Q: What chemical problem does this site pose to a binder?

A: The target is the preprotein translocase subunit SecB from Bacteroidota, a chaperone associated with protein export. The patch in question is largely greasy: Leu28, Leu29, Leu30 and Phe32 lie on strands, with Pro117, Leu119 and Leu121 on nearby loops. Threaded through it are polar groups that need partners, among them Gln56, Asn120, Ser122 and exposed backbone, with the positive charge of Arg88 close by. A binder has to cover the grease without leaving the polar groups unsatisfied.

Target sequence: MEKAAFTLTNYQFEKVNIDLTQHTSNDLLLDFDPKGAYINQESVYELTFVVTIFVQGQTAPFVLVQCKGWFNFENLSSYEAIPDYFYRNAIAILFPYVRAYVSLVTTQANVPGVIIPTLNLSGLEGSLKNNTTQK

The binder is a nanobody, numbered sequentially along the chain shown. Its first loop (CDR1) lies along the leucine strand, and its third (CDR3) meets the loop around Asn120.

Starting binder sequence: QVQLQESGGGLVQAGGSLRLSCAASGRILFPISMGWFRQAPGTEREFVAAISRSDGSTYYADSVKGRFTISIDKAKNTVYLQMNSLKPEDTAVYYCAAGAGDIRGPDWDYWGQGTQVTVSS

Structure prediction before any mutation:
């Protein structure tokens, strides 16, 4: 039995916004919003991973980072054949880059750097799968 | 890092109701999963209920299904456990937990200090 193999082939930070006028406290809330698109012709998965940082109790973000990652599959027969473990593993592969970038951006803005903990984000698997479309 | 504070425990007669609250606070990042565990003296801590902040899905232990309801207020970073039709077997210290793992999985990163629930017969 062959299992689907996949690799991250590229990533880009598409949008980065930092608004220090919204940094009114160091009590922060992070929101993680993963979305995906599967490109059938190329057997490529695009993960768009947005991290938004709010001061707790506020609705306008202090930091927004949007990262896109491209994953190539080997031995994948169809979109429906994407194994469930791919969704959590794709997030886990891309997350360290996003984590480092958030630290970079906040530190360079000369505010207390935001260090996102090393987290097992397997709780986002269902959200990513449900927010994946075909192209 | 993340601090979890439970409230709402107490003494209640069998058949009664209680509502537990757990507020997450700290300088630190949001957990994606929140849940409740309980431990009676001389037993291992057991899972009660969990909810995903990301998609709202819930998961319950068989022993509480239909009687307990978990909910979350995202704006306040607070999870609630509505406990109805309470039985003496529900007597335990109830612990709030938070993490980023699957709500059905074992990975829970932060724990509260617990709140006592006592159900008298």
């Amino acid at each position: 039995m062959e299992k689907a193999a996949f690799t991250l082939t590229n990533y880009q930070f598409e949008k980065v916004n930092i608004d220090l006028t919204q940094h009114t406290s160091n009590d922060l809330l992070l929101d993680f919003d993963p979305k995906g698109a599967y490109i059938n012709q190329e057997s490529v998965y695009e993960l768009t991973f947005v991290v938004t940082i709010f001061v707790q109790g506020q609705t306008a973000p202090f930091v927004l980072v949007q990262c896109k990652g491209w994953f190539n599959f080997e031995n994948l027969s169809s979109y429906e054949a994407i194994p469930d473990y791919f969704y959590r593993n794709a997030i886990a592969i891309l997350f360290p880059y996003v984590r480092a970038y958030v630290s970079l951006v906040t530190t360079q803005a000369n505010v207390p750097g935001v260090i996102i903990p090393t987290l097992n984000l397997s709780g986002l698997e269902g959200s990513l799968k449900n927010n994946t479309t075909q192209k | 890092q993340v601090q979890l504070q439970e409230s709402g425990g107490g003494l209640v007669q069998a058949g009664g109701s209680l509502r537990l609250s757990c507020a997450a606070s700290g300088r630190i990042l949001f957990p994606i999963s929140m849940g409740w565990f309980r431990q009676a003296p001389g037993t291992e801590r057991e899972f009660v209920a969990a909810i995903s902040r990301s998609d709202g899905s819930t998961y319950y232990a068989d022993s509480v299904k239909g009687r307990f309801t978990i909910s979350i207020d995202k704006a306040k970073n607070t999870v609630y456990l509505q406990m109805n039709s309470l039985k003496p077997e529900d007597t335990a210290v109830y612990y709030c937990a938070a993490g980023a793992g699957d709500i059905r999985g074992p990975d829970w990163d932060y724990w509260g200090q617990g709140t006592q629930v006592t159900v008298s017969s």

Structures and outcomes alike are computed predictions, judged at the binding interface; none is a measurement.

## Ala100→Thr

Q: What is Ala100→Thr likely to do to binding? In the starting design, CDR3 residue Ala100 packs on the target's Leu119 and Leu121 and pairs backbone to backbone with its Gly123.

A: Likely enhance it, by prediction, so this mutant becomes the current lead. Thr100 keeps all those contacts, and its side chain adds a hydrogen bond to the backbone of the target's Asn120. The added hydroxyl probably helps by satisfying a polar group beside the leucines.

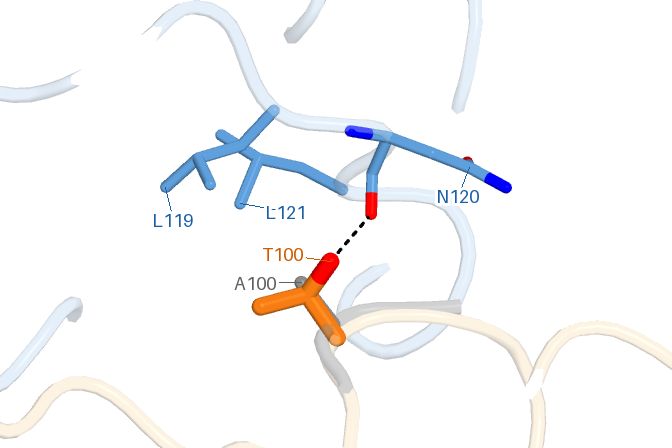
Ala100→Thr in close-up, with the old side chain gray, the new one orange, and the target's Leu119, Asn120 and Leu121 blue. Only one of the repeated predictions is pictured each time, with dashes for its possible hydrogen bonds; only those that persist from model to model count as bonds in the text.

## Phe30→Pro + Ser33→Asn + Gly101→Ala

Q: Give me a call on Phe30→Pro + Ser33→Asn + Gly101→Ala: keep, cut, or indifferent? In CDR1, Phe30 packs on the target's Phe32, Pro117 and Leu119, while Ser33 has no steady contact. In CDR3, Gly101 only grazes Asn120, Ser122 and Gly123.

A: Keep; predicted binding improves, and all three substitutions enter the current lead. Pro30 retains only Leu119, and Asn33 lightly meets Gly123. Ala101 pairs with Asn120 through the backbone and packs on it. Nearby, binder Ile28 and Pro31 now pack on Leu30, and Pro31 also on Phe32, while Ile32 loses its contacts. The new cover over the strand may outweigh what Phe30 gives up, but the trio can't be split into individual credits.

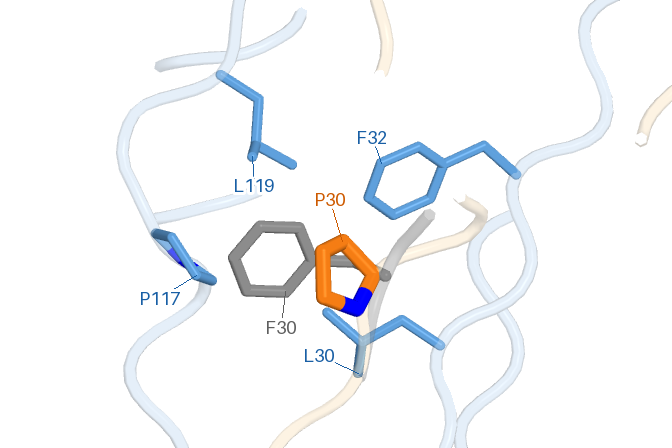
Phe30→Pro in close-up, with the target's Leu30, Phe32, Pro117 and Leu119.

## Arg104→Tyr

Q: Relative to the current lead, is the Arg104→Tyr mutant a tighter or a looser binder of the target? Arg104, in CDR3, has no steady target contact.

A: Looser, by a large predicted margin, so Arg104 stays. Tyr104 touches nothing steadily either, but its neighbors suffer: Thr100 loses Leu121, and Ala101 loses both its backbone bond to Asn120 and its packing there. Swapping a charged side chain for an aromatic one may disturb the loop, though the contacts don't show how.

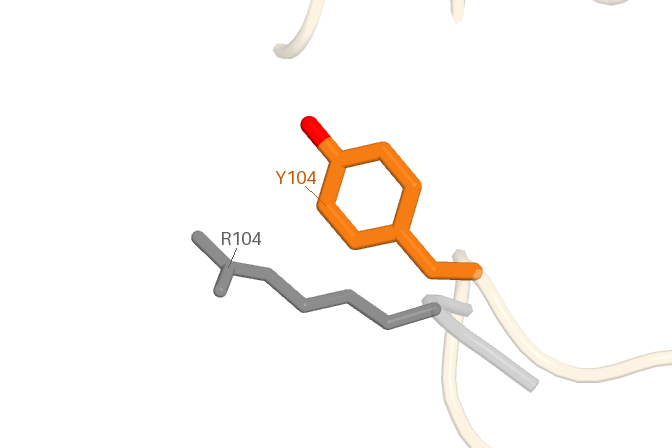
Arg104→Tyr in close-up, with no target residue close enough to be drawn.

## Arg27→Tyr

Q: I'm tempted to drop Arg27→Tyr from the panel. Would that mean missing a better binder? The side chain of CDR1's Arg27 hydrogen-bonds to the backbone of the target's Asn26, and its backbone pairs with Leu28.

A: No, drop it; predicted binding falls far below the current lead. The model gives no trustworthy placement for Tyr27, so its contacts can't be read. Tyrosine lacks arginine's charge, which may matter here, but that remains a guess.

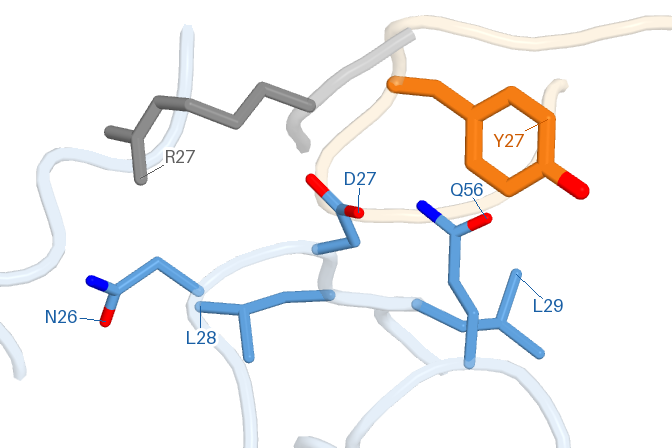
Arg27→Tyr in close-up, the mutant laid onto the earlier design's pose, with the target's Asn26, Asp27, Leu28, Leu29 and Gln56.

## Leu29→Ser

Q: Weaker or stronger: the binder with Leu29→Ser? Leu29, in CDR1, pairs through its backbone with the target's Leu28 and Leu30 and packs on Gln56.

A: Weaker, by prediction, and the current lead is unchanged. Ser29 keeps both backbone bonds but trades Gln56 for the target's Leu29. Binder Pro31 loses its packing on Leu30 and Phe32, while Ile32 gains Phe32 and Leu124. The backbone bond to Gln56 passes from Gly26 to Ala24. Losing Pro31's greasy cover is a plausible cost.

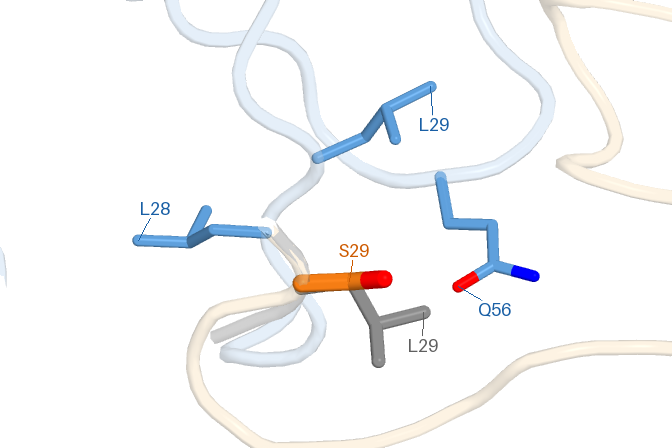
Leu29→Ser in close-up, with the target's Leu28, Leu29 and Gln56.

## Asp102→Asn

Q: What is Asp102→Asn likely to do to binding? Asp102, in CDR3, uses its backbone to hydrogen-bond to the target's Ser122.

A: Likely nothing much; the prediction is about level with the current lead, which keeps Asp102. Asn102 preserves that bond and also packs on Ser122. The two side chains are nearly the same size, so the backbone contact probably survives the loss of charge easily.

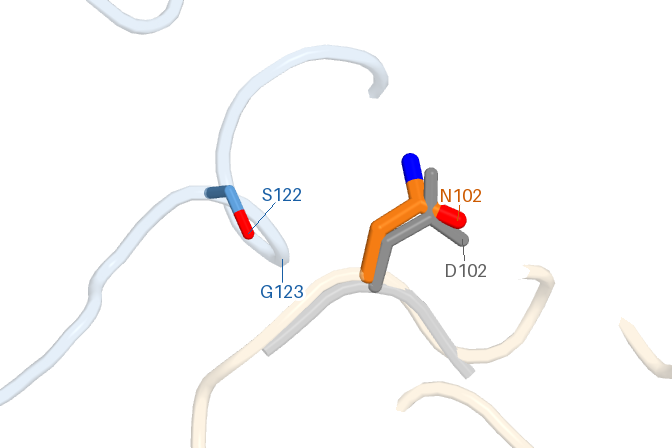
Asp102→Asn in close-up, with the target's Ser122 and Gly123.

## Leu29→Tyr

Q: Give me a call on Leu29→Tyr: keep, cut, or indifferent? The leucine still pairs with the target's Leu28 and Leu30 and packs on Gln56.

A: Cut; predicted binding worsens. Tyr29 holds the two backbone bonds and packs on the target's Leu29 rather than Gln56. As with serine here, binder Pro31 loses Leu30 and Phe32, and Ile32 gains Phe32 and Leu124. A larger side chain thus fares no better than a small one, perhaps because both disturb Pro31's cover.

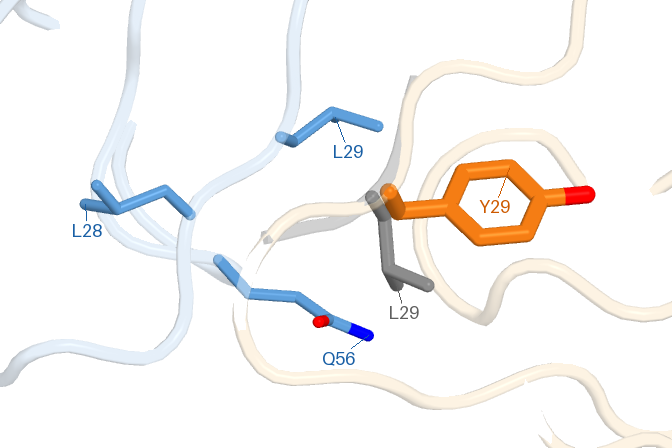
Leu29→Tyr in close-up, with the target's Leu28, Leu29 and Gln56.

## Ile28→Val + Leu29→Tyr + Pro30→Arg

Q: Relative to the current lead, is the Ile28→Val + Leu29→Tyr + Pro30→Arg mutant a tighter or a looser binder? Ile28 packs on the target's Leu28 and Leu30, Leu29 makes its backbone pairs and touches Gln56, and Pro30 packs on Leu119.

A: Much looser, by prediction, and none of the three is kept. No reliable pose emerges, so the new contacts are unknown. Arg30 would bring a charge to a greasy surface, a likely penalty, and Tyr29 is already unfavorable alone.

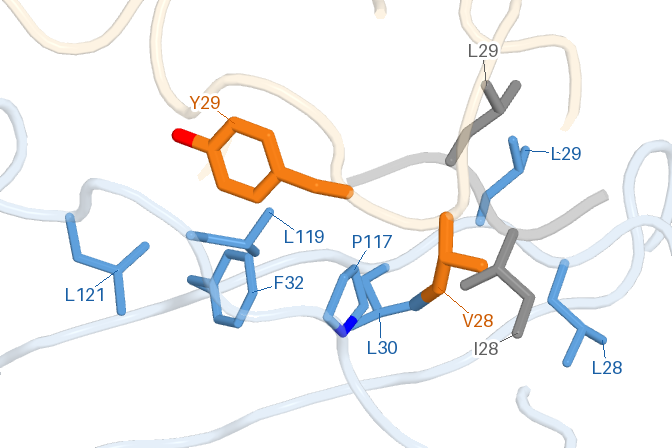
Leu29→Tyr + Ile28→Val in close-up, with the target's Leu28, Leu29, Leu30, Phe32, Pro117, Leu119 and Leu121.

## Thr100→Leu

Q: I'm tempted to drop Thr100→Leu from the panel. Would that mean missing a better binder? Thr100 packs on the target's Leu119 and Leu121, bonds through its side chain to the Asn120 backbone, and pairs with Gly123.

A: No, it is predicted to bind about the same, and the lead keeps Thr100. Leu100 holds only Leu121. Ala101 loses Asn120 and Asp102 loses Ser122, but binder Ile28 gains Pro117, Pro31 gains the target's Asp31, and Arg53 gains Leu29. Greasy contacts gained elsewhere may offset the polar ones lost.

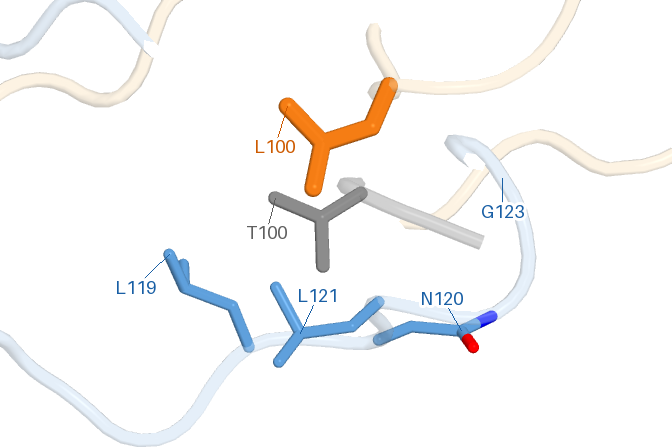
Thr100→Leu in close-up, with the target's Leu119, Asn120, Leu121 and Gly123.

## Leu29→Ser + Pro30→Ile + Ala101→His

Q: Weaker or stronger: the binder with Leu29→Ser + Pro30→Ile + Ala101→His? Leu29 has its backbone pairs and Gln56, Pro30 has Leu119, and Ala101 pairs with and packs on Asn120.

A: Weaker, by prediction, so the lead stands. The pose shifts. Ser29 keeps its backbone bonds, Ile30 reaches Leu30, Phe32, Pro117 and Leu119, and His101 hydrogen-bonds to Asn120 and packs on it. Yet Pro31 again loses Leu30 and Phe32. Ser29, unfavorable alone, may contribute, but the shares of the other two are unresolved.

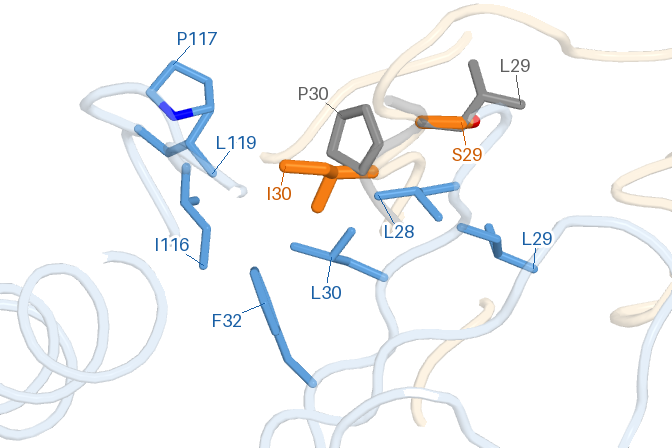
Leu29→Ser + Pro30→Ile in close-up, with the target's Leu28, Leu29, Leu30, Phe32, Ile116, Pro117 and Leu119.

## Arg27→Asn + Leu29→Ile + Pro31→Gly

Q: What is Arg27→Asn + Leu29→Ile + Pro31→Gly likely to do to binding? Arg27 bonds to the target's Asn26 and Leu28, Leu29 to Leu28 and Leu30 with packing on Gln56, and Pro31 packs on Leu30 and Phe32.

A: Likely diminish it; the lead is unchanged. Asn27 keeps only the backbone pair with Leu28. Ile29 keeps leucine's contacts and adds the target's Leu29. Gly31 swaps its packing for a backbone bond with Leu30, while Ile32 gains Phe32, Gly123 and Leu124. Glycine has no side chain to cover grease, a possible cost among three joint changes.

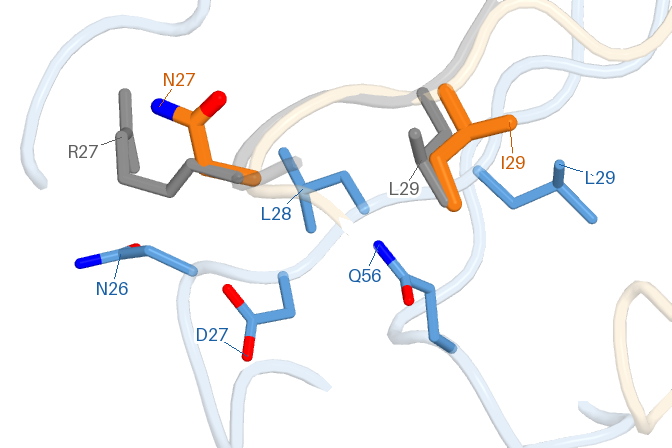
Leu29→Ile + Arg27→Asn in close-up, with the target's Asn26, Asp27, Leu28, Leu29 and Gln56.

## Ile28→Leu + Thr100→Ser + Asp102→Arg

Q: Give me a call on Ile28→Leu + Thr100→Ser + Asp102→Arg: keep, cut, or indifferent? Ile28 covers the target's Leu28 and Leu30, Thr100 packs on Leu119 and Leu121 and bonds to Asn120 and Gly123, and Asp102 bonds to Ser122.

A: Cut; predicted binding worsens greatly. The pose is too uncertain to read contacts from. Arg102 reverses the charge in a region that includes the target's Arg88, so repulsion is one possible cause, but nothing isolates it.

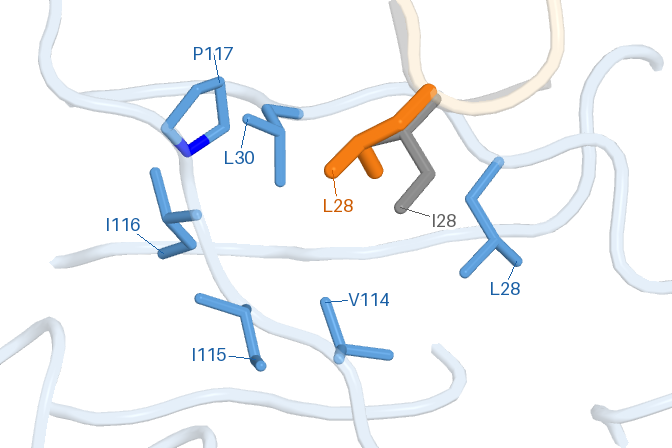
Ile28→Leu in close-up, with the target's Leu28, Leu30, Val114, Ile115, Ile116 and Pro117.

## Ala101→Phe

Q: Relative to the current lead, is the Ala101→Phe mutant a tighter or a looser binder? Ala101 pairs with the target's Asn120 through the backbone and packs on it.

A: Far looser, by prediction, so Ala101 remains. Phe101 packs on Phe32, Leu121, Gly123 and Leu124, but the Asn120 contacts vanish. Thr100 loses Leu121 and its bond with Gly123, and Asp102 loses Ser122. The bulky ring probably gains grease at the expense of the loop's backbone bonds.

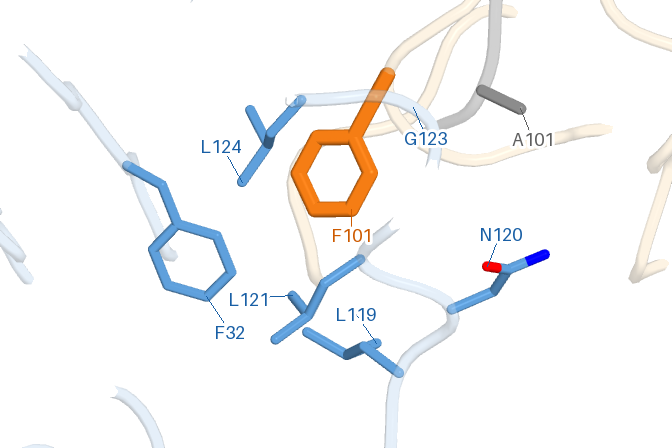
Ala101→Phe in close-up, the old binder laid onto the new pose, with the target's Phe32, Leu119, Asn120, Leu121, Gly123 and Leu124.

## Arg27→Ala + Leu29→Gly + Thr100→Ser

Q: I'm tempted to drop Arg27→Ala + Leu29→Gly + Thr100→Ser from the panel. Would that mean missing a better binder? Arg27 holds the target's Asn26 and Leu28, Leu29 holds Leu28, Leu30 and Gln56, and Thr100 holds Leu119, Asn120, Leu121 and Gly123.

A: No, drop it; predicted binding declines steeply. There is no dependable pose to interpret. All three side chains shrink, so lost cover is a reasonable suspicion, with no way to apportion it.

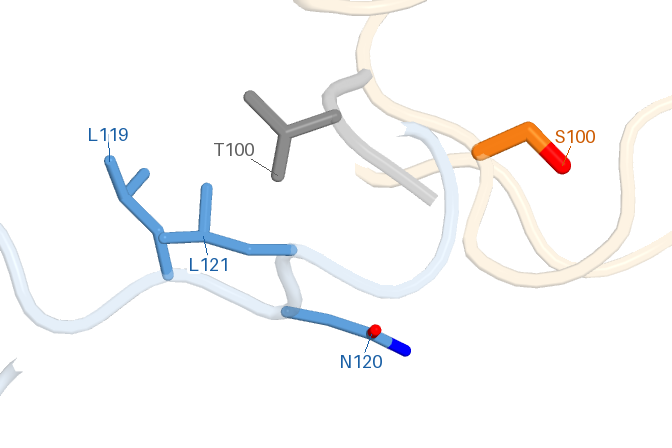
Thr100→Ser in close-up, the mutant laid onto the earlier design's pose, with the target's Leu119, Asn120 and Leu121.

## Ile32→Leu

Q: Weaker or stronger: the binder with Ile32→Leu? In the current lead, CDR1's Ile32 makes no steady target contact.

A: Stronger, by prediction, and Leu32 joins the current lead. It makes no steady contact either, so the contacts don't explain the gain. A subtle effect on the loop's shape is possible.

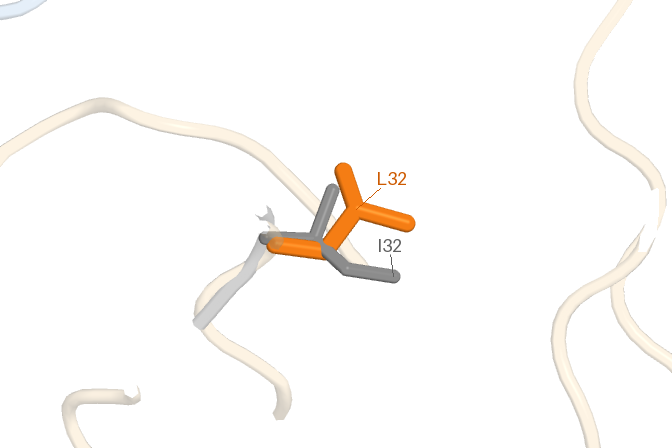
Ile32→Leu in close-up, with no target residue close enough to be drawn.

## Leu29→Tyr + Pro30→Phe + Ser54→Thr

Q: What is Leu29→Tyr + Pro30→Phe + Ser54→Thr likely to do to binding? Leu29 pairs with the target's Leu28 and Leu30 and packs on Gln56, Pro30 packs on Leu119, and CDR2's Ser54 lightly meets Gly123 and Ser127.

A: Likely diminish it severely, so the lead holds. No confident placement is available for the new side chains. Tyr29 is unfavorable alone in the earlier lead and may be so here; the other two remain untested singly.

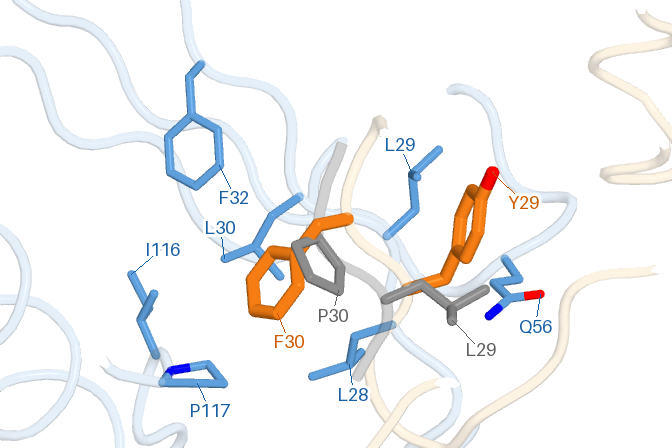
Leu29→Tyr + Pro30→Phe in close-up, with the target's Leu28, Leu29, Leu30, Phe32, Gln56, Ile116 and Pro117.

## Arg27→Lys + Ser54→Asp + Thr100→Ala

Q: Give me a call on Arg27→Lys + Ser54→Asp + Thr100→Ala: keep, cut, or indifferent? In this lead Arg27 pairs with the target's Leu28 by backbone alone, Ser54 grazes Gly123 and Ser127, and Thr100 has its full set around Asn120.

A: Cut; predicted binding is far worse. Lys27 keeps its pair, and Asp54 grazes Leu124 and Ser127. Ala100 has no steady contact, Ala101 loses Asn120, and Asp102 loses a salt bridge with Arg88, while Ile28 gains Pro117. Alanine lacks threonine's hydroxyl, which may loosen CDR3, though the changes come together.

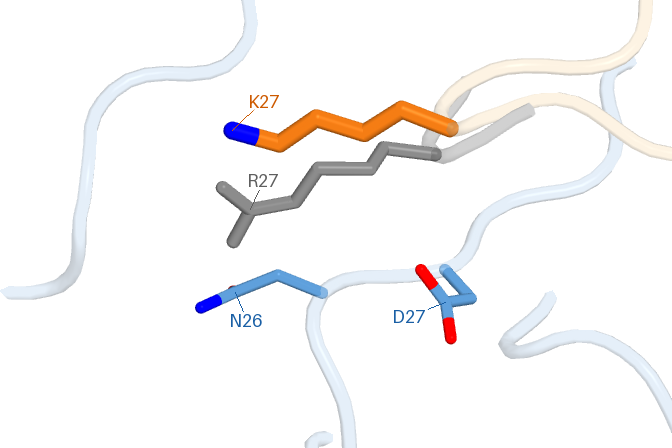
Arg27→Lys in close-up, with the target's Asn26 and Asp27.

## Leu29→Ala + Pro30→Phe + Thr100→Ile

Q: Relative to the current lead, is the Leu29→Ala + Pro30→Phe + Thr100→Ile mutant a tighter or a looser binder? Leu29 pairs with the target's Leu28 and Leu30 and touches Gln56, Pro30 touches Leu119, and Thr100 grips the Asn120 loop.

A: Much looser, by prediction. The pose can't be trusted. Ile100 cannot make threonine's side-chain hydrogen bond, a possible loss, but the three effects are inseparable.

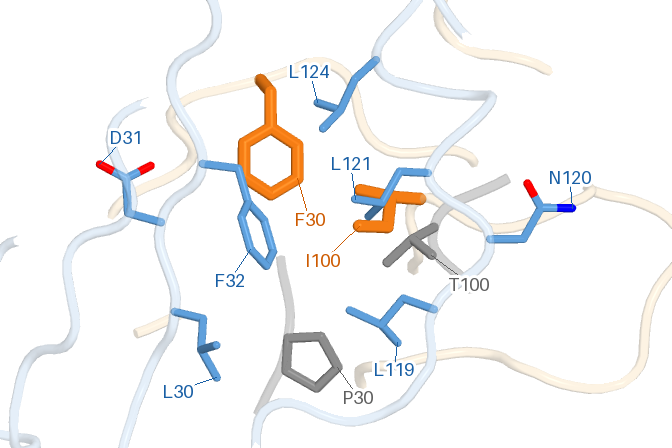
Thr100→Ile + Pro30→Phe in close-up, with the target's Leu30, Asp31, Phe32, Leu119, Asn120, Leu121 and Leu124.

## Where the lead ends up

Q: Which design is best overall?

A: The lead carrying Phe30→Pro, Ile32→Leu, Ser33→Asn, Ala100→Thr and Gly101→Ala, predicted to be far better than the start.

Final binder sequence: QVQLQESGGGLVQAGGSLRLSCAASGRILPPLNMGWFRQAPGTEREFVAAISRSDGSTYYADSVKGRFTISIDKAKNTVYLQMNSLKPEDTAVYYCAAGTADIRGPDWDYWGQGTQVTVSS

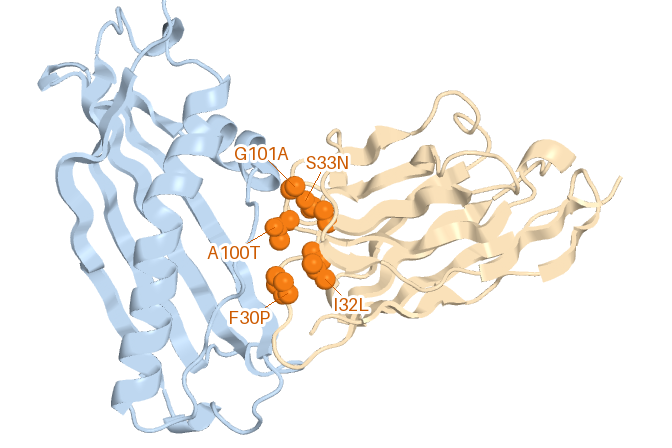
The whole final complex, with the target pale blue, the binder pale orange, and the side chains that differ from the start as orange spheres.

## What this target wants

Q: What should a binder bring to this site?

A: The predictions favor a CDR1 that lies along the leucine strand with its backbone bonds intact and compact greasy side chains over it. Leucine at 29 is the best choice tried: serine and tyrosine each lose alone, and isoleucine, glycine and alanine appear only in losing combinations. Ile28, Pro30 and Pro31 supply cover, though Pro30 arrived with two other changes. Arg27 is best left alone; tyrosine there is strongly unfavorable, and the other replacements lost in company.

In CDR3, position 100 wants a side chain that can both pack on leucines and hydrogen-bond, as threonine does; leucine is about equal. Position 101 favors something small, since phenylalanine displaces the contacts with Asn120. Position 102 tolerates aspartate or asparagine, while arginine appears only in a poor trio. Arg104 and Leu32 matter in the predictions without touching the target, a reminder that contacts alone don't tell the whole story. Above all, avoid bulk or charge that buys a new contact by disturbing the backbone bonds around it.